An antibody Fv against a gp6-like phage connector protein

This site posed a mixed chemical problem: exposed hydrophobic side chains needed covering, while nearby charges and loop backbone needed polar partners. The target was the phage gp6-like head-tail connector protein from Ruminococcus. All structures and outcomes here came from comparing computed models, and none was measured.

Target sequence: MLESLKNSLRISHNKLDSDIMSNVDACMEDLKRVGVFVPFDADDCSAILKKAIENYVKWQYDFNGKGEDFRKNYERLRDALSLNEDYTEGI

Starting Fv: VH: DVQLQQSGAELVRPGASVKLSCKASGYTFTKYYMHWVKQTPVHGLEWIGAIDPRNGGTAYSQKFKGKATKTADKSSSTAYMELRSLTSEDSAVYYCTIENLRYFALAYWGQGTLVTVSS VL: DIVMTQSPKSMSMSVGERVTLSCKASENFSNYLSWYQQKPEQSPKLLIYGASNRATGVPDRFTGSGSATDFTLTLSSVQAEDLADYYCGQAGKTPGTFGAGTKLELK

Backbone model:
């Protein structure tokens, strides 16, 4: 997860590693908040969850000045996942 | 009705292993994280770890790595925890409990299993 | 790890008194604090989640409040059936953590 996000963000150094992972954790927390069932390890996430995390992190960094586009993509993915029985908690 | 039925009390000798069970009913087993909590008079409630029943992924408190092993059987809706190399410090009541994701809280608890380690 | 510090360790009360229990976290975390009640010989039961939300079936005399690092559980009028140990805890961050508990006794 971390190395693929660094590559996607075009970061070649390690000075942001903890901050990137903190944002990954915040994203997974936001997904849990709306009832989306996420694995304990971000590396075990399905492709759609990994895409959601990527958009969330790029939003936080305003990647290429397109942070608003990444926010909209993240929120669309999160909201779609929250309505999909395969990805949500339930009684 | 959500129910977590735990296995019966265990009296075991030091050095042995014990496997505790927690059978779930009244909800879809794969839709909630299963947690295990240890309780002693000295330390109170201590979180041991959790298992993701969808993929078998686990998280452990650092204190319990190497001591506890968690598994889940989707077909029987049963979670297991094995405690190995038992000592008197492992004497406790062990609870299984399920996390409600939206609450970020342990919403339903089993009745507990007493484990007594004595020579 | 998020350390939860509860006070007081124990408290003796008369029926009808107002009780306030304290839980302090070692670092700021949002509304992920829970309160649990454990009566003698019983398992813990969730009382409060998200710092201030009562779980289903919890009497309205139980009120959770606080934010950031300082949280309280208030009983507006203690009943005999409220004799228990009370724990604060969090399960949102790994590892889950609990306070040491507050024992509530009747005089």

Numbering runs sequentially along each chain. The target offered a charged helix (Glu29, Lys32, Arg33), a loop bearing Phe37 and Phe40, and a tail ending in Glu89, Gly90 and Ile91. The heavy chain reached all three, while the light chain met Glu29. Each variant was compared with the reference, the best design up to that point.

1. Heavy-chain G57Q with L101H underperformed in silico. Leu101, in CDR-H3, had packed against target Lys32, Phe37 and Glu89, while Gly57, in CDR-H2, only grazed Phe40. A polar imidazole may have suited Leu101's largely hydrocarbon surroundings poorly, but the variant had no reliable pose, and the two effects could not be separated.

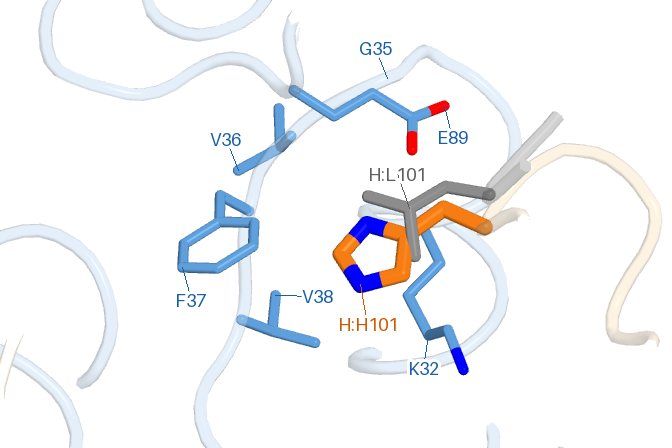
Heavy-chain L101H near target Lys32, Phe37 and Glu89, with the old side chain gray, the new one orange and target residues blue. Only one of the repeated predictions is pictured each time, with dashes for its possible hydrogen bonds; the text follows the consensus of the predictions, so the two can differ.

2. Combining heavy-chain Y33K, G57R and L101Y also underperformed. Tyr33, in CDR-H1, had lain against target Phe37 and Phe40 and hydrogen-bonded to the Val38 backbone. The substitutions brought positive charges toward those rings and a hydroxyl into Leu101's niche. Any could have contributed, since the complex could not be modelled with confidence.

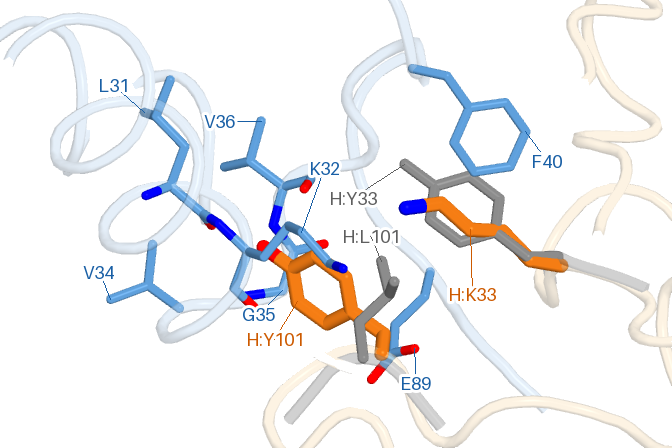
Heavy-chain L101Y and Y33K, laid onto the earlier design's pose, near target Lys32, Phe40 and Glu89.

3. The variant with heavy-chain Y32R, Y33F and I51V underperformed the reference. Tyr32 had rested on target Gly90 and Ile91 and bonded to the Ile91 backbone, whereas Ile51 scarcely reached Phe40. Both tyrosine hydroxyls were gone and a charge had been added near the tail, but no dependable pose showed which mattered.

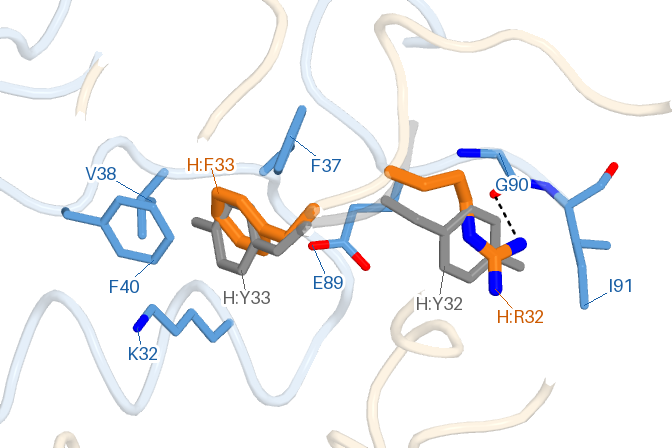
Heavy-chain Y32R and Y33F with target Phe37, Val38, Phe40 and Ile91.

4. On its own, heavy-chain Y33F underperformed in silico. Phenylalanine kept the ring that had met target Phe37 and Phe40 but lacked the hydroxyl that bonded to the Val38 backbone. The pose became uncertain, suggesting that this bond helped hold the loop in register.

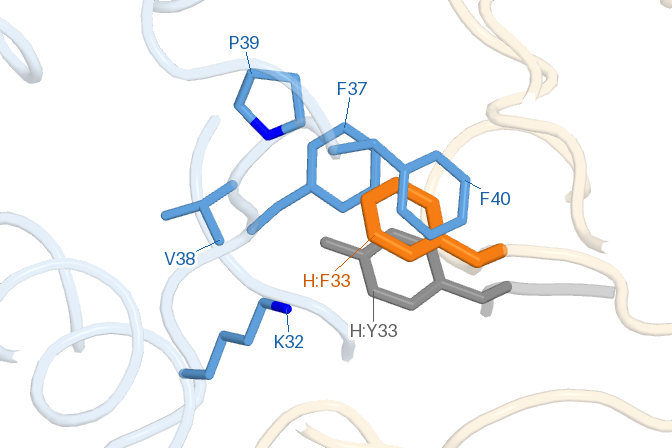
Heavy-chain Y33F beside target Phe37, Val38 and Phe40.

5. Heavy-chain Y32P underperformed as well, leaving no trustworthy pose. Besides replacing the side chain that had touched target Gly90 and Ile91, proline removed an amide hydrogen and restricted the backbone. It may therefore have distorted CDR-H1 right beside heavy-chain Tyr33.

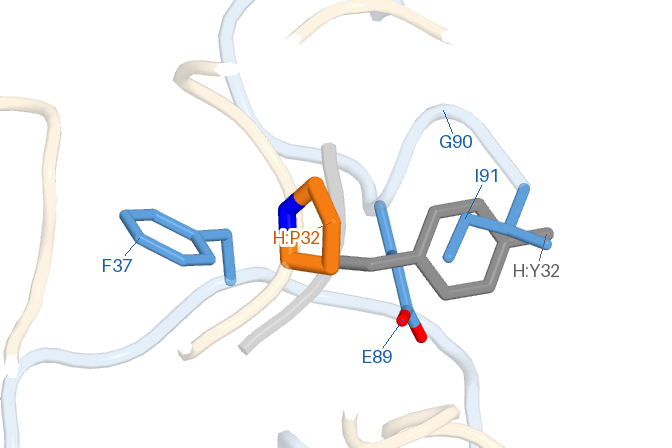
Heavy-chain Y32P near target Glu89, Gly90 and Ile91.

6. Tested alone, heavy-chain Y33K underperformed, and its placement was unresolved. Lysine could donate a hydrogen bond but offered no flat face to target Phe37 and Phe40. Together with Y33F, this implied that the position needed both ring and hydroxyl.

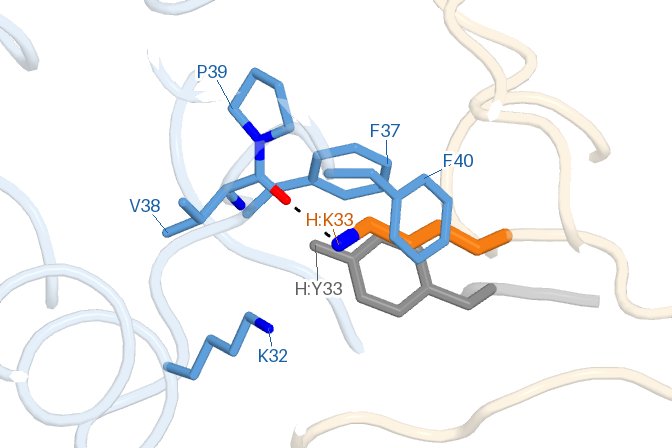
Heavy-chain Y33K facing target Phe37, Val38 and Phe40.

7. Heavy-chain Y32S, R102Y and Y108N together underperformed in silico. Arg102, in CDR-H3, had formed a salt bridge with target Glu89 and a hydrogen bond to the Val34 backbone. Tyrosine could not supply that charge, and the other substitutions removed rings near target Ile91, though Tyr108 had hardly touched it. With the pose uncertain, the cause stayed open.

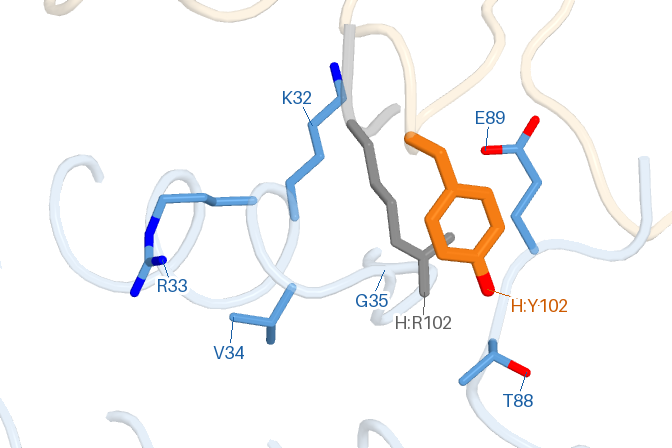
Heavy-chain R102Y near target Val34, Gly35 and Glu89.

8. With heavy-chain Y32L and E99D plus light-chain K93Y, the Fv underperformed. Heavy-chain Glu99 had paired with target Lys32, and light-chain Lys93 with target Glu29. Shortening one partner and neutralizing the other plausibly disrupted both salt bridges, although no convincing pose emerged, and leucine's effect beside the tail was unknown.

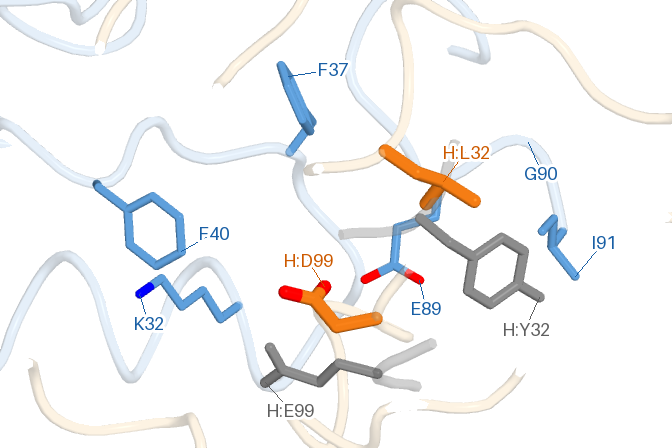
Heavy-chain Y32L and E99D with target Lys32, Gly90 and Ile91.

9. Heavy-chain A59V performed about level with the reference and was not kept. Valine packed on target Phe40 as alanine had, while heavy-chain Arg102 lost its backbone hydrogen bond to target Glu89. This edge of CDR-H2 apparently tolerated a little more bulk without rewarding it.

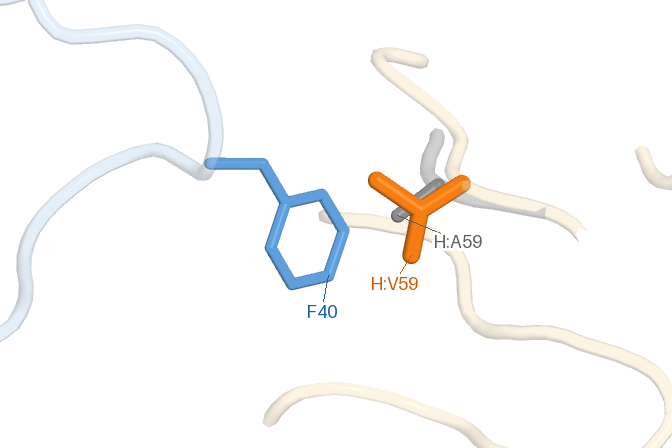
Heavy-chain A59V against target Phe40.

10. The heavy-chain combination A50E, D52E and R102V underperformed and could not be placed reliably. Ala50 had packed on target Phe40, and Asp52 on both Phe37 and Phe40. The variant pushed a new carboxylate and a lengthened one toward those rings while removing the charge that paired with target Glu89. Each was a plausible cost, but none was isolated.

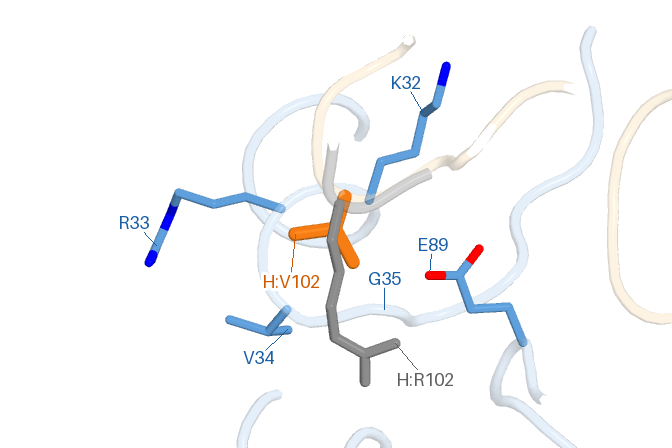
Heavy-chain R102V, laid onto the earlier design's pose, near target Val34, Gly35 and Glu89.

11. Pairing heavy-chain P53T with light-chain Y32E underperformed in silico. Light-chain Tyr32 had packed against target Glu29 and hydrogen-bonded to it, so glutamate risked repulsion there. Pro53 only brushed target Phe37 but may have shaped CDR-H2. No firm pose distinguished these explanations.

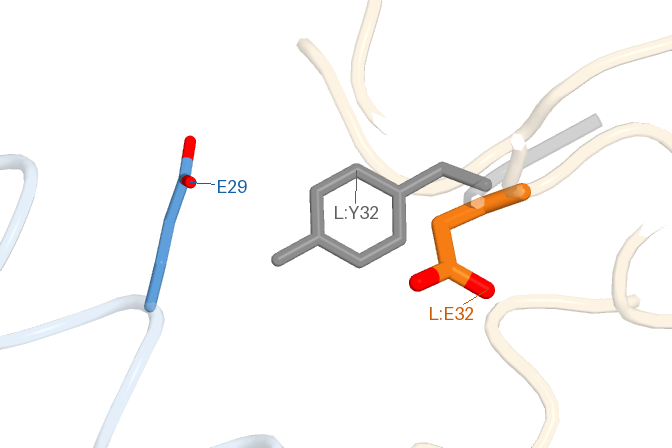
Light-chain Y32E opposite target Glu29.

12. Heavy-chain G57S with light-chain Y32R likewise underperformed, without a credible pose. Arginine complemented target Glu29 in charge, but it gave up tyrosine's ring and lay near target Arg33. Aromatic packing may have mattered more than charge, unless the loss of glycine's flexibility near target Phe40 was responsible.

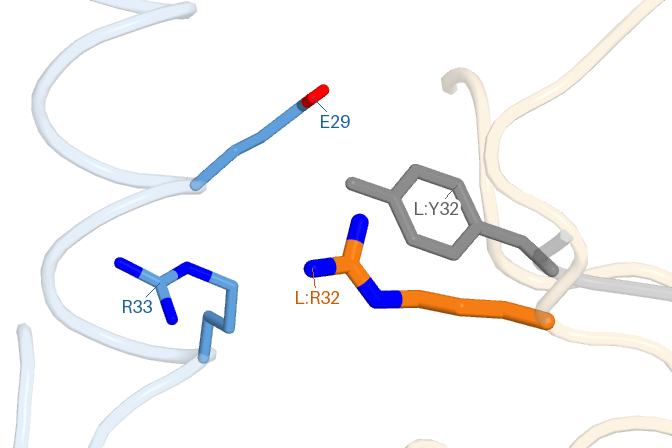
Light-chain Y32R near target Glu29 and Arg33.

13. As a single substitution, heavy-chain D52M underperformed. Methionine was more hydrophobic than the aspartate that had packed on target Phe37 and Phe40, yet the model no longer settled on a pose. The longer chain may have crowded the rings, as glutamate might have in variant 10, or aspartate may have supported the CDR-H2 turn.

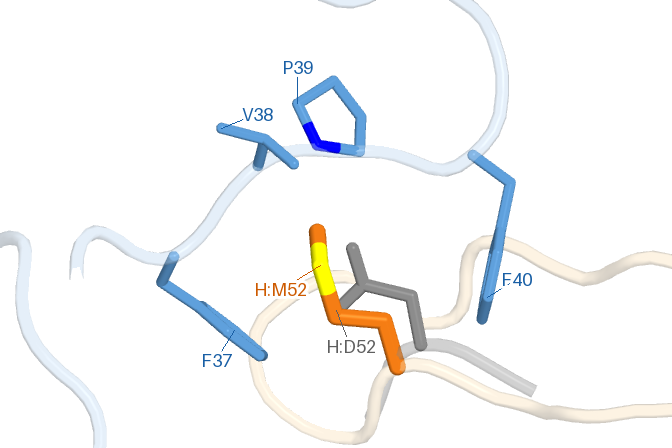
Heavy-chain D52M beside target Phe37 and Phe40.

14. Heavy-chain T58N, L101F and Y103E outperformed the reference in silico, and all were carried forward. Phe101 kept leucine's contacts with target Lys32, Phe37 and Glu89, including the backbone hydrogen bond to Glu89, and also reached Val36. Heavy-chain Tyr33 gained a bond to the target Phe40 backbone. Asn58 stayed marginal, and position 103 made no lasting contact before or after. A nonpolar ring may have filled the niche better than leucine, histidine or tyrosine, but no variant tested that alone.

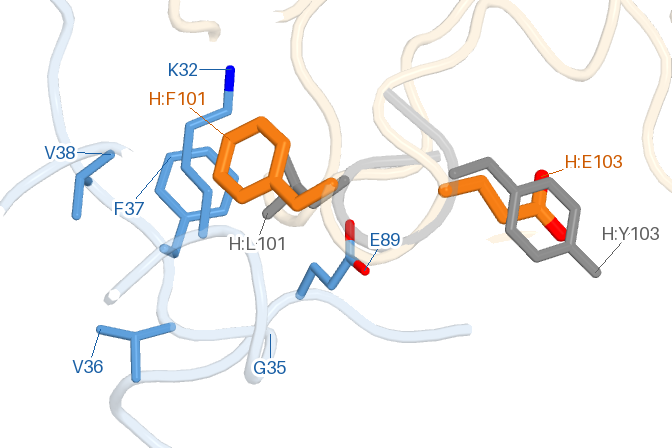
Heavy-chain L101F and Y103E with target Lys32, Val36, Phe37 and Glu89.

15. Heavy-chain Y32A outperformed this new reference by a wide margin and replaced it. Tyrosine had covered target Gly90 and Ile91; alanine touched Glu89 instead, and heavy-chain Ile98 and Asn100 now packed on Ile91. Removing the ring apparently let the tail settle against CDR-H3. The gain came even though heavy-chain Arg102 lost its salt bridge and backbone bond to Glu89. Unlike proline, alanine made room without constraining the backbone. Arginine, serine and leucine had been tried only alongside other substitutions, and all on the starting design, so they were not comparable tests.

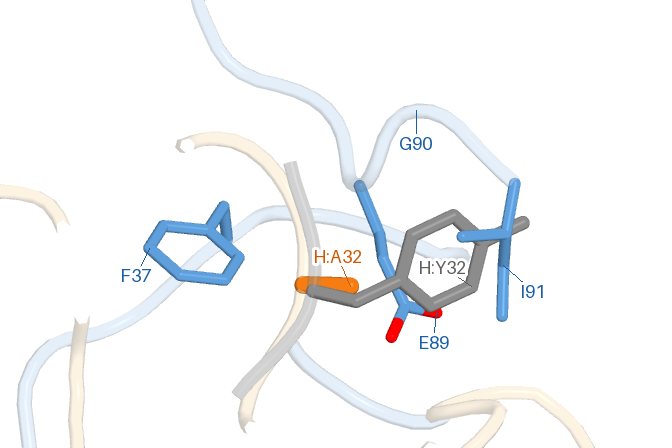
Heavy-chain Y32A near target Glu89, Gly90 and Ile91.

16. Adding heavy-chain N100V and light-chain G96A outperformed the reference in silico, and both were kept. Valine packed on target Ile91 as asparagine had, probably as a better hydrophobic match. Heavy-chain Thr28 now met target Gly90, and Arg102 recovered both bonds to Glu89, while Phe101 lost its packing on Val36 and Arg102 on Val34. Light-chain position 96 had no persistent target contact either way, but an indirect contribution could not be excluded.

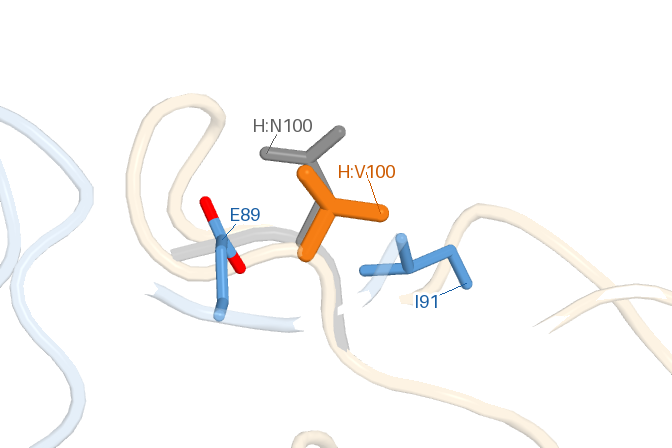
Heavy-chain N100V with target Glu89 and Ile91.

Variant 16 was the best overall, far outperforming the starting design in silico with a confidently predicted interface. It carried heavy-chain Y32A, T58N, N100V, L101F and Y103E, and light-chain G96A.

Final Fv: VH: DVQLQQSGAELVRPGASVKLSCKASGYTFTKAYMHWVKQTPVHGLEWIGAIDPRNGGNAYSQKFKGKATKTADKSSSTAYMELRSLTSEDSAVYYCTIEVFREFALAYWGQGTLVTVSS VL: DIVMTQSPKSMSMSVGERVTLSCKASENFSNYLSWYQQKPEQSPKLLIYGASNRATGVPDRFTGSGSATDFTLTLSSVQAEDLADYYCGQAGKTPATFGAGTKLELK

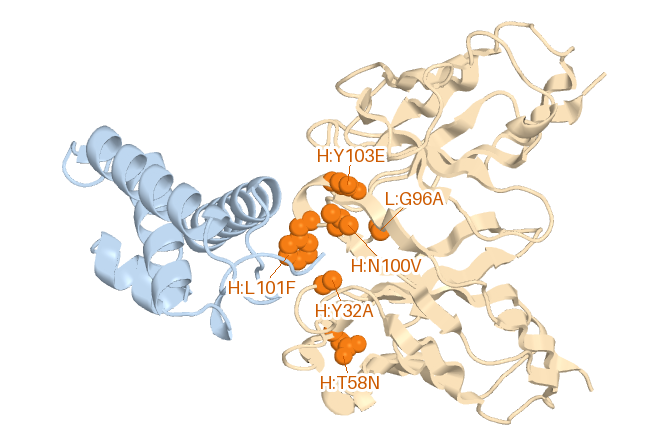
The final complex, with the target pale blue, the binder pale orange and side chains differing from the start as orange spheres.

For target Phe37 and Phe40, the predictions favored tyrosine at heavy-chain 33, with its ring on the aromatics and its hydroxyl toward the loop backbone, flanked by compact Ala50, Asp52 and Ala59. At the tail, they favored alanine at heavy-chain 32, leaving target Ile91 to nestle among heavy-chain Tyr27, Ile98, Val100 and Tyr108.

The best model also set nonpolar rings against target Phe37 and the helix, through heavy-chain Phe101 and Phe104 respectively, and light-chain Tyr32 against target Glu29. It paired heavy-chain Glu99 with target Lys32, light-chain Lys93 with Glu29, and heavy-chain Arg102 with Glu89, though that last bridge had proved dispensable in one improved variant.

The clearest things to avoid, by these predictions, were losing either ring or hydroxyl at heavy-chain 33, proline at 32 and methionine at 52. New charges beside the target's phenylalanines and replacements of light-chain Tyr32 also looked unfavorable, but that evidence came mostly from combined substitutions.